A tryptophan, joined by two tyrosines and an arginine, marks the binding site on protein ApaG from Shewanella pealeana, where an antibody Fv lies across several strands and neighboring loops. All structures and binding effects described here are computed predictions, and none has been measured.

Target: MNQLAASVSVDVQTAYIETQSSPDEDKYLFSYTITISNLSNEAITLKSRHWCITDADGRKSEVHGTGVVGETPTIKPNSSYEYTSGTVLETPLGVMEGSYTMVDSDGNEFEAPISAFRLSIPGLLH

Starting Fv: VH: QVQLVQSGAEVKKPGASVKVSCKASGYSLTFSRIHWVRQAPGQGLEWMGYIDFHNGNTKYHQNFKDRVTMTRDTSISTAYMELSRLRSDDTAVYYCARSFFIHDEIIPAAYWGQGTTVTVSS VL: DIVMSQSPSSLSASVGDRVTITCKSSQSLESSYDGDYYLAWYQQKPGKSPKLLIYWASTRESGVPDRFSGSGSGTDFTLTISSLQPEDFATYYCQQDDGYVTFGQGTKLEIK

Predicted starting complex, target first:
């Protein structure tokens, strides 16, 4: 467990985008807003991301890519970086999780985990 | 039907400012990056910058950085572009265009506003 | 800025012709981990907004006819129209996005 990884906080807020979803065609659009907070005393740079997406039928998708939303941001000490992206599920419920590959001020890579978060339409879990 | 509807044509004098609006109809802009692109008569497309609708963060092209301001009003799903200290060579059609992201990948703009003609003349 | 150079600047062709338009970037375009380039092709007719044809260098936008295809990598990208139709006479633009957007200068495609 990397000590620097423990100083990176990843907060997620999700929303169901009803007006751009088609439930009759099994298409459920969700947004996720990520806030990456650097709680350490050194700058860190986001190099790449990895996503694992699991729907309610257990179907899994993986995505790897450079940066996020076309950027490889450097996050200063006690600062944060925020972005919004989306995913389309074939079910009204699913889970996303993954990691960011980060680079510290010395050029060493480390992984910052993204804890699993749920995507669901409103009212599903009553 | 998803549409971006822009404000009407404007005639301005040099030194004035113009503010163009871009309103979403049929979907929310909360998930969107709104680009502003202009086109002078007989010329190509010129990117001016973008605003991220959810947080208001902007990025401006170097050529416009000192004169452009992009804002949004989330309550009415509307983005704005204001260009100040207008010159005659700012005469153009100004477009808004929506891009967004899937799995953190860029999806370029498939939806464009109808364009707003701005004429700057003495 | 990344400069996007299109070739040719204008082109005359007949219905049924195969047309190729090229776009060259001043530096290699960064691809995603999965090999996608953030390069797009747009069509614009006089008095109209641009229409997205191709994104990620080679992915056809929904509703775009099969005769449009994109290819390329690194610095060199190509839009191909396999059999030109009357409605294809327009100006075509390539576009890159690395968080900073640039367009090619455009290629005007005219009827011969």
């Amino acid at each position: 467990m990397n000590q620097l990884a423990a100083s990176v906080s990843v907060d997620v807020q999700t929303a169901y985008i009803e007006t751009q979803s088609s439930p009759d065609e099994d298409k459920y659009l969700f947004s996720y807003t990520i806030t990456i907070s650097n709680l350490s005393n050194e700058a860190i740079t986001l190099k790449s991301r990895h996503w694992c997406i699991t729907d309610a039928d257990g179907r899994k998708s993986e995505v790897h890519g450079t940066g996020v939303v076309g950027e490889t941001p450097t996050i200063k000490p006690n600062s944060s970086y925020e972005y919004t992206s989306g995913t389309v599920l074939e079910t009204p419920l699913g889970v996303m999780e993954g990691s960011y590959t980060m680079v510290d001020s010395d050029g060493n890579e480390f992984e910052a985990p993204i804890s699993a978060f749920r995507l669901s339409i409103p009212g599903l879990l009553h | 039907q998803v549409q971006l509807v822009q404000s009407g044509a404007e005639v301005k004098k040099p030194g004035a400012s113009v503010k163009v609006s871009c309103k979403a109809s049929g979907y929310s802009l909360t998930f969107s990056r709104i680009h502003w692109v202009r086109q002078a008569p007989g010329q190509g497309l010129e990117w001016m910058g973008y605003i991220d609708f959810h947080n208001g963060n902007t990025k401006y092209h170097q050529n416009f950085k000192d004169r452009v301001t992009m804002t949004r009003d989330t309550s009415i799903s509307t983005a704005y572009m204001e260009l100040s200290r207008l010159r005659s060579d700012d005469t153009a059609v100004y477009y808004c265009a929506r891009s967004f992201f899937i799995h953190d990948e860029i999806i370029p703009a498939a939806y464009w506003g109808q364009g707003t003609t701005v004429t700057v003349s003495s | 800025d990344i400069v996007m150079s299109q070739s040719p600047s204008s082109l005359s062709a007949s219905v049924g012709d195969r047309v190729t338009i090229t776009c060259k970037s001043s530096q290699s375009l960064e691809s995603s981990y999965d090999g996608d380039y953030y390069l797009a092709w747009y069509q614009q007719k006089p008095g109209k907004s641009p229409k997205l044809l191709i994104y990620w260098a080679s992915t056809r936008e929904s509703g775009v006819p099969d005769r449009f295809s994109g290819s390329g990598s690194g610095t060199d990208f190509t839009l191909t129209i396999s059999s030109l139709q009357p409605e294809d006479f327009a100006t075509y633009y390539c576009q890159q996005d690395d968080g900073y957007v640039t367009f090619g200068q455009g290629t005007k495609l005219e009827i011969k």

Binder residues carry HC (heavy chain) or LC (light chain) and are numbered sequentially along each chain; unprefixed residues belong to ApaG. Each step changes the parent, the best design so far, and is compared with it.

Step 1 combines HC D104W with LC Y33K. HC Asp104, in CDR-H3, hydrogen-bonds to Tyr32, Trp51, Tyr83 and Ser85, while LC Tyr33, in CDR-L1, rests against His64 and Gly65. Predicted affinity falls sharply, and the complex cannot be modelled reliably. Tryptophan is probably too bulky for this polar pocket and cannot accept its hydrogen bonds.

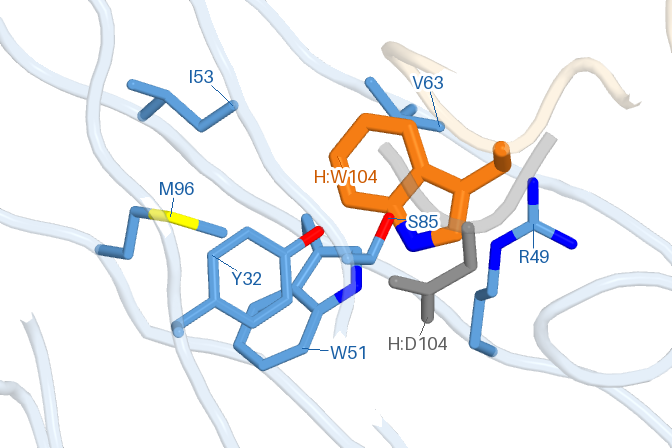
HC D104W (old side chain gray, new orange) is shown with target Tyr32, Arg49 and Trp51 (blue). Here and below, any dashes link polar atoms that lie close in one sampled model; some don't hold up in repeat predictions, and the text doesn't count them.

Step 2 makes HC R98H/F101Y/I102T in CDR-H3. HC Arg98 grazes Gln20, HC Phe101 contacts Val69, Ser85 and Gly86, and HC Ile102 lies against Gly86. Predicted affinity is about unchanged. HC Tyr101 loses backbone hydrogen bonds to Ser85 and Gly86, but HC Thr102 bonds to the Gly86 backbone, perhaps compensating.

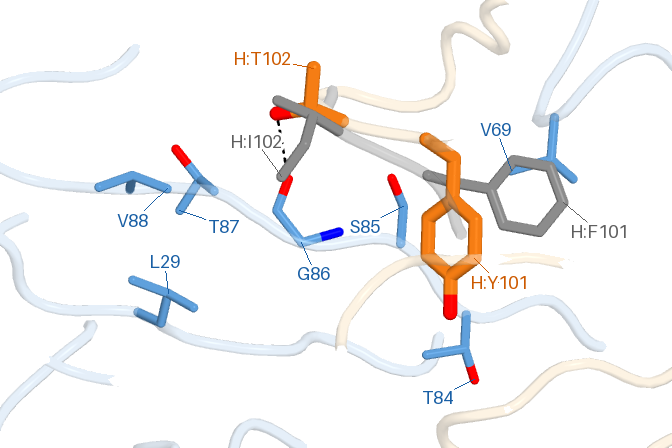
HC F101Y/I102T is shown with target Val69, Ser85 and Gly86.

Step 3, HC I102S/D104I, replaces the isoleucine on Gly86 and the pocket aspartate. The pair is expected to hurt badly, and no dependable binding mode emerges. An isoleucine side chain would likely leave the pocket's hydrogen-bond donors unsatisfied.

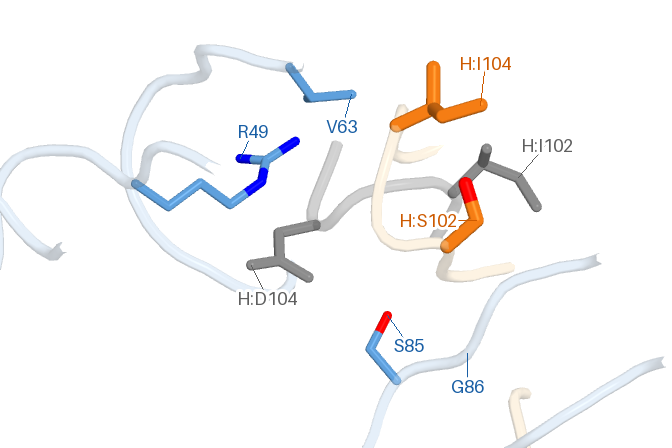
HC I102S/D104I is shown near target Arg49 and Gly86, with the old binder superimposed on the new pose.

Step 4 is HC F31L/F101Y/E105Q. HC Phe31, in CDR-H1, covers Leu29, Ser31 and Thr84 through Gly86; HC Phe101 meets Val69 and Ser85; HC Glu105 forms a salt bridge with Arg49. Predicted affinity holds steady. HC Leu31 keeps most of the packing, and a new bridge from LC Asp36 to Arg49 may replace the lost one.

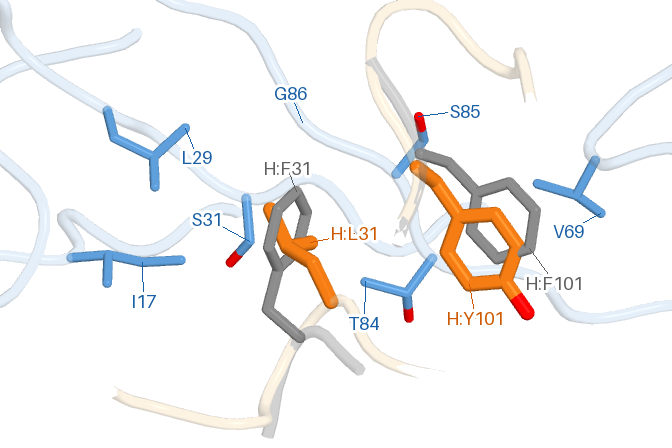
HC F31L/F101Y is shown with target Leu29, Val69 and Ser85.

In step 5, HC N55H/I106Q changes a CDR-H2 asparagine that brushes Glu82 and a CDR-H3 isoleucine against Val69 and Gly70. Little effect is predicted. HC His55 gains hydrogen bonds to Thr84 while HC Gln106 loses steady contact, possibly an even trade.

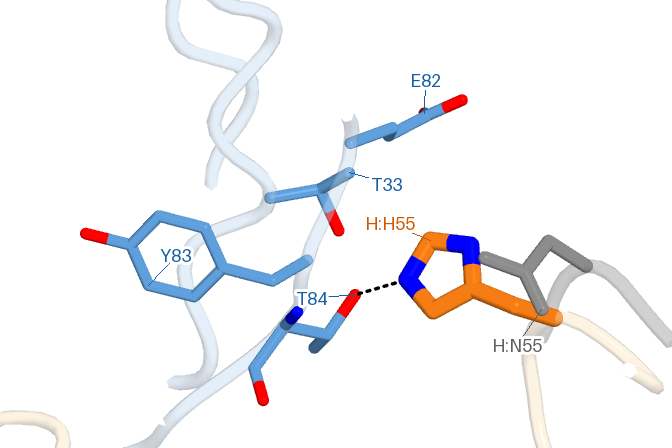
HC N55H is shown with target Glu82, Tyr83 and Thr84.

Step 6, HC H103T/D104I/I106V, alters the histidine against Ile53, Val63 and Thr87, the pocket aspartate, and the isoleucine on Val69 and Gly70. Predicted affinity falls steeply, leaving the Fv's placement uncertain. Loss of the aspartate is again the likeliest cause.

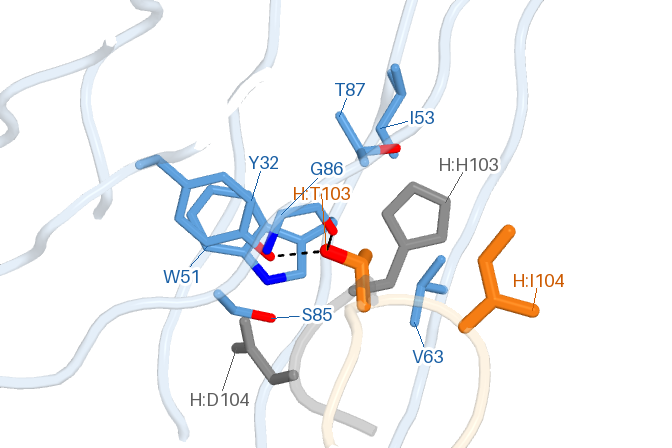
HC H103T/D104I is shown with target Tyr32, Trp51 and Thr87.

Step 7 joins HC Y50K/H103M to LC Y33N. HC Tyr50 hydrogen-bonds to Glu71, HC His103 to Thr87, and LC Tyr33 leans on His64 and Gly65. Predicted affinity stays level. Both tyrosine contacts fade, while HC Met103 keeps its backbone bonds and reaches Trp51 and Met96, nonpolar packing that may offset the losses.

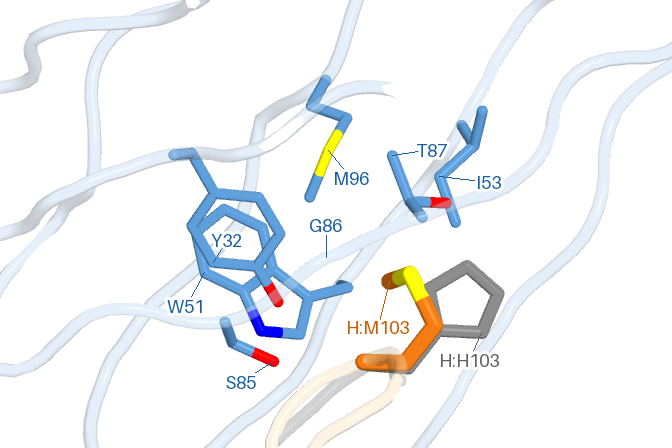
HC H103M is shown with target Trp51, Ile53 and Met96.

Step 8 pairs HC D104I, in the Trp51 pocket, with LC D98L, at a CDR-L3 residue that only skims Gly70. This is expected to hurt greatly, and no reliable structure results. The LC contact is so marginal that the pocket change is the probable cause.

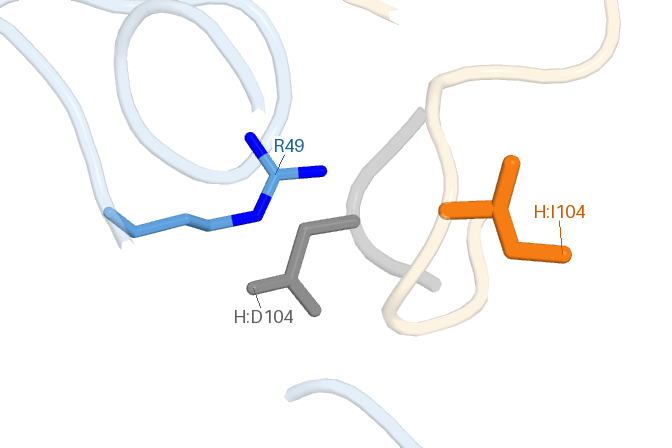
HC D104I is shown near target Arg49, with the old binder superimposed on the new pose.

Step 9, LC Y33Q alone, removes the ring from His64 and Gly65. Predicted affinity scarcely moves. The glutamine makes only light contact, and LC Ser31 gains a backbone bond to Thr66, suggesting that the ring is dispensable.

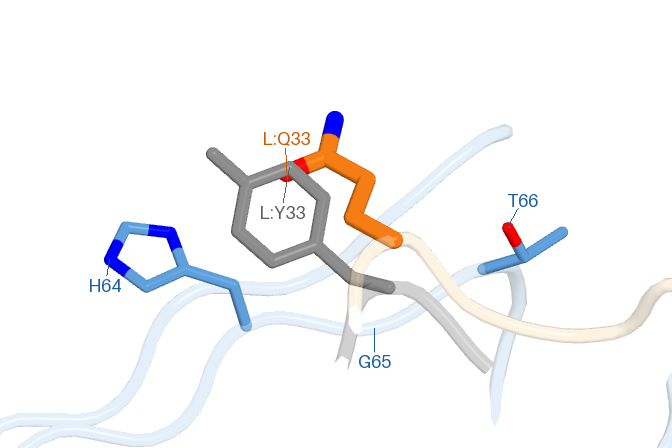
LC Y33Q is shown with target His64, Gly65 and Thr66.

Step 10, HC E105D, shortens the CDR-H3 acid that lies against Arg49 and pairs with its charge. Predicted affinity rises, and this design becomes the parent. HC Asp105 keeps the salt bridge without the packing. The contacts do not explain the gain, though a shorter side chain may lose less freedom on binding.

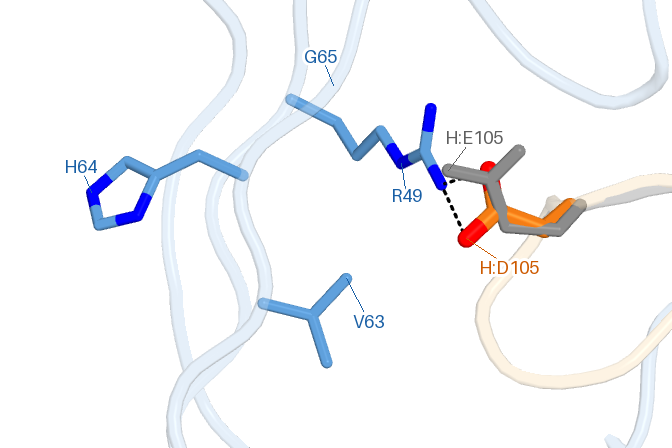
HC E105D is shown with target Arg49.

Step 11 makes HC T30I/H103D. HC Thr30 grazes Thr84, and HC His103 contacts Ile53, Val63 and Thr87. The predicted effect is neutral. HC Ile30 remains peripheral, and HC Asp103 loses Ile53 but keeps the backbone and Thr87 hydrogen bonds, which may suffice.

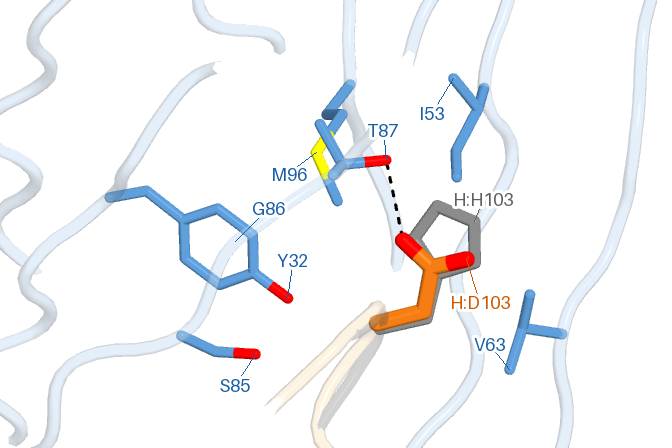
HC H103D is shown with target Ile53, Val63 and Thr87.

Step 12 changes the same histidine, combining HC H103Q with LC S31H/D36Y. LC Ser31 hydrogen-bonds to Thr66, and LC Asp36 brushes Gly65 and Thr66. Predicted affinity is similar to the parent's. HC Gln103 preserves the histidine's hydrogen bonds, while those to Thr66 disappear, apparently at little cost.

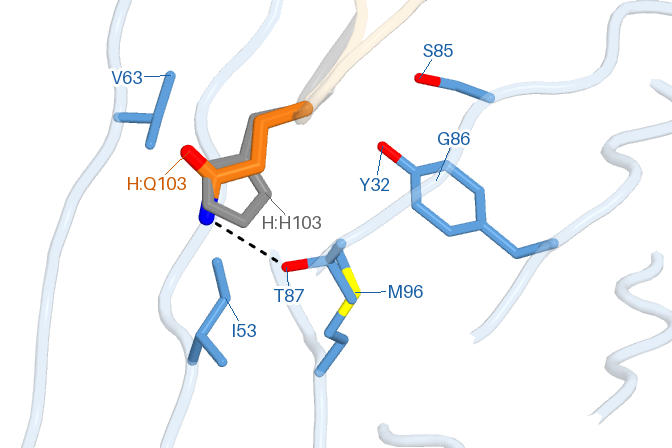
HC H103Q is shown with target Val63, Gly86 and Thr87.

Step 13, HC F31I/H103D, replaces the phenylalanine over Leu29 and Ser31 and the histidine beside Ile53 and Thr87. The pair is expected to help and is carried forward. HC Ile31 retains all the packing except on Thr84, HC Asp103 bonds to Thr87, and HC Tyr50 bonds to Glu71. Step 11 hints that the isoleucine matters, but neither change is tested alone.

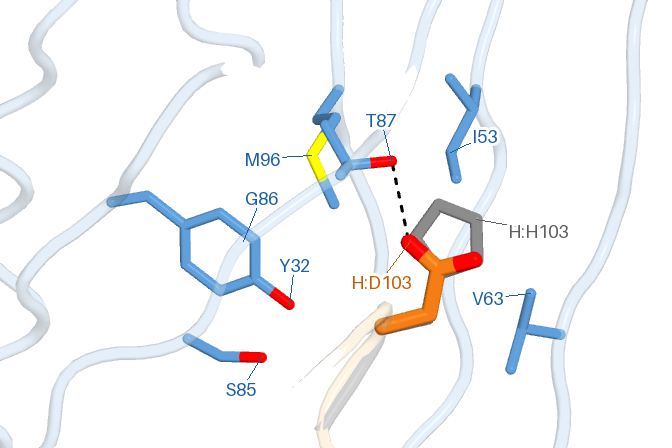
HC H103D is shown with target Val63, Gly86 and Thr87.

Step 14, HC I31S, puts a small polar residue where isoleucine covers Leu29, Ser31, Ser85 and Gly86. Predicted affinity falls. The serine hardly reaches the target, and HC Arg33 and HC Tyr50 release Glu71. This patch seems to need nonpolar bulk.

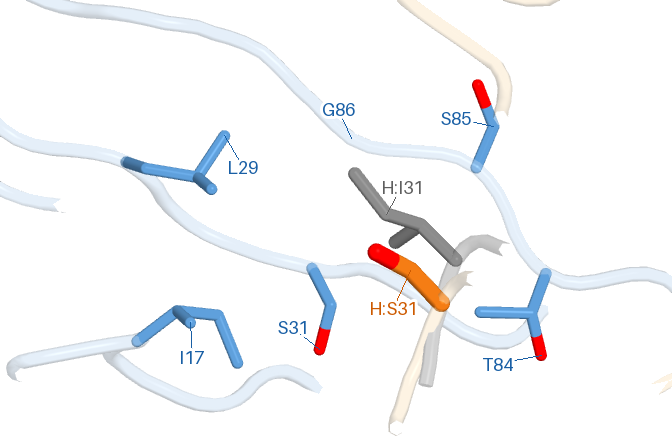
HC I31S is shown with target Leu29, Ser31 and Thr84.

Step 15, HC K59R, exchanges a CDR-H2 lysine that forms a salt bridge with Glu71. Predicted affinity is essentially the same. Arginine keeps the bridge, so either positive side chain appears to serve.

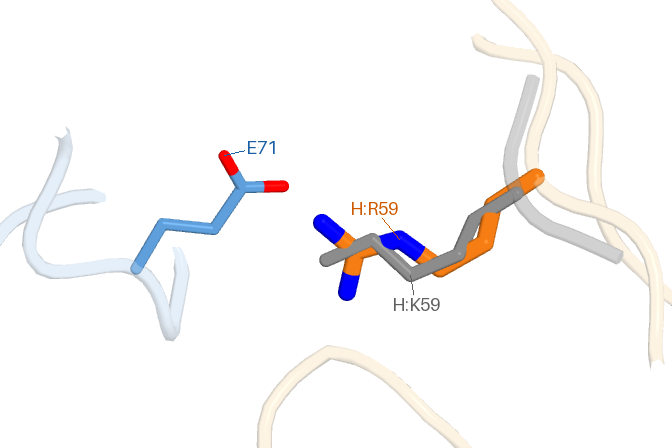
HC K59R is shown with target Glu71.

Step 16 combines HC I31H/H54L with LC D34N. HC Ile31 covers the Leu29 patch, HC His54 meets Tyr83 and hydrogen-bonds to Thr84, and LC Asp34 skims His64 and Gly65. The set is expected to hurt. HC His31 contacts Thr84 and Ser85 but leaves Leu29, and HC Leu54 loses the hydrogen bond; either loss could be responsible.

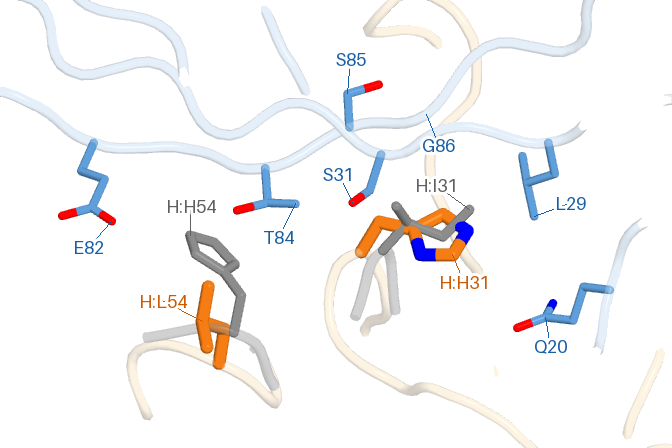
HC I31H/H54L is shown with target Leu29, Thr84 and Ser85.

Step 17 makes HC H54S and LC S31E/S32T. HC His54 engages Tyr83 and Thr84, LC Ser31 now just grazes Thr66, and LC Ser32 has no stable contact. Predicted affinity shows no clear shift. HC Ser54 keeps the Thr84 hydrogen bond and LC Thr32 settles against Thr66, perhaps balancing lost bonds to Glu71.

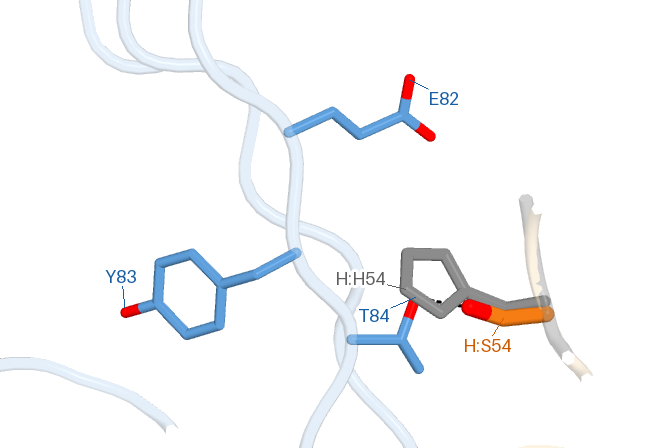
HC H54S is shown with target Tyr83 and Thr84.

Step 18 is LC S31Q/Y33S/D34N. LC Tyr33 rests on His64, while LC Ser31 lightly touches Thr66 and LC Asp34 skims His64 and Gly65. Predicted affinity rises slightly, and the changes are kept. LC Ser33 only brushes Arg49 and Val63 through Gly65, and the other two make no steady contact, so the contacts leave the gain unexplained.

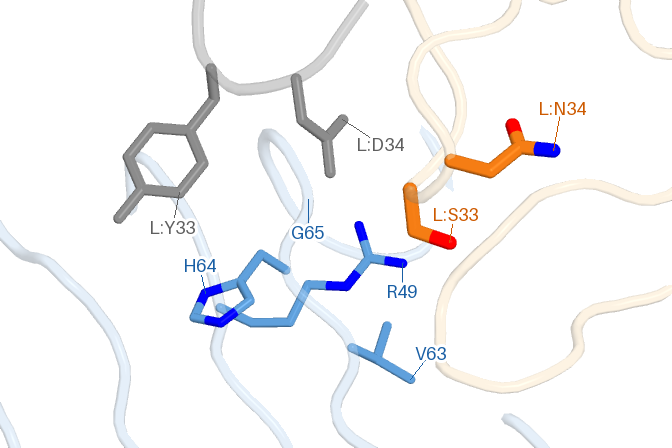
LC Y33S/D34N is shown near target His64 and Gly65, with the old binder superimposed on the new pose.

The best design overall carries HC F31I/H103D/E105D and LC S31Q/Y33S/D34N. Its predicted affinity is far above that of the starting Fv, and its interface is modelled with confidence.

Final Fv: VH: QVQLVQSGAEVKKPGASVKVSCKASGYSLTISRIHWVRQAPGQGLEWMGYIDFHNGNTKYHQNFKDRVTMTRDTSISTAYMELSRLRSDDTAVYYCARSFFIDDDIIPAAYWGQGTTVTVSS VL: DIVMSQSPSSLSASVGDRVTITCKSSQSLEQSSNGDYYLAWYQQKPGKSPKLLIYWASTRESGVPDRFSGSGSGTDFTLTISSLQPEDFATYYCQQDDGYVTFGQGTKLEIK

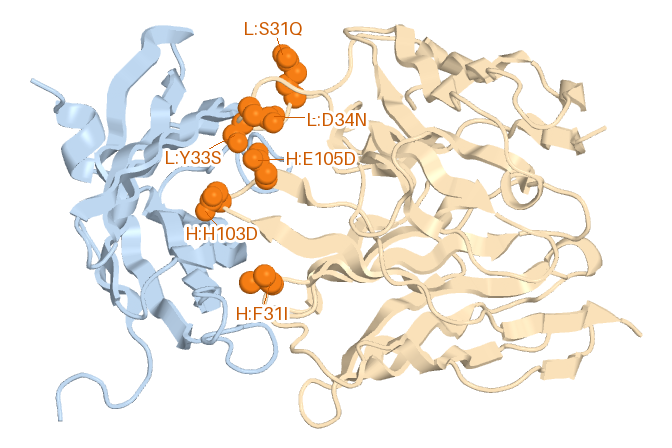
The final complex is shown with ApaG pale blue, the Fv pale orange and the changed side chains as orange spheres.

The predictions favor a binder anchored by CDR-H3, with HC Asp104 hydrogen-bonded to Tyr32, Trp51, Tyr83 and Ser85. Hydrophobic replacements are best avoided there: although never tested alone, each accompanies a large predicted loss. Beside it, aspartate is preferred to glutamate at HC 105 as the partner for Arg49. HC 101 and HC 103 pair with the backbone of Gly86, and HC 103 accommodates histidine, methionine, glutamine or aspartate.

Around this core, the predictions favor a nonpolar side chain such as isoleucine at HC 31, over Leu29, and disfavor serine and possibly histidine. A hydrogen-bonding residue may suit HC 54 near Thr84, while HC Arg33 and HC Tyr50 supply charge and a hydrogen bond to Glu71. CDR-L1 appears peripheral, accepting neutral polar residues with no need for an aromatic ring at LC 33.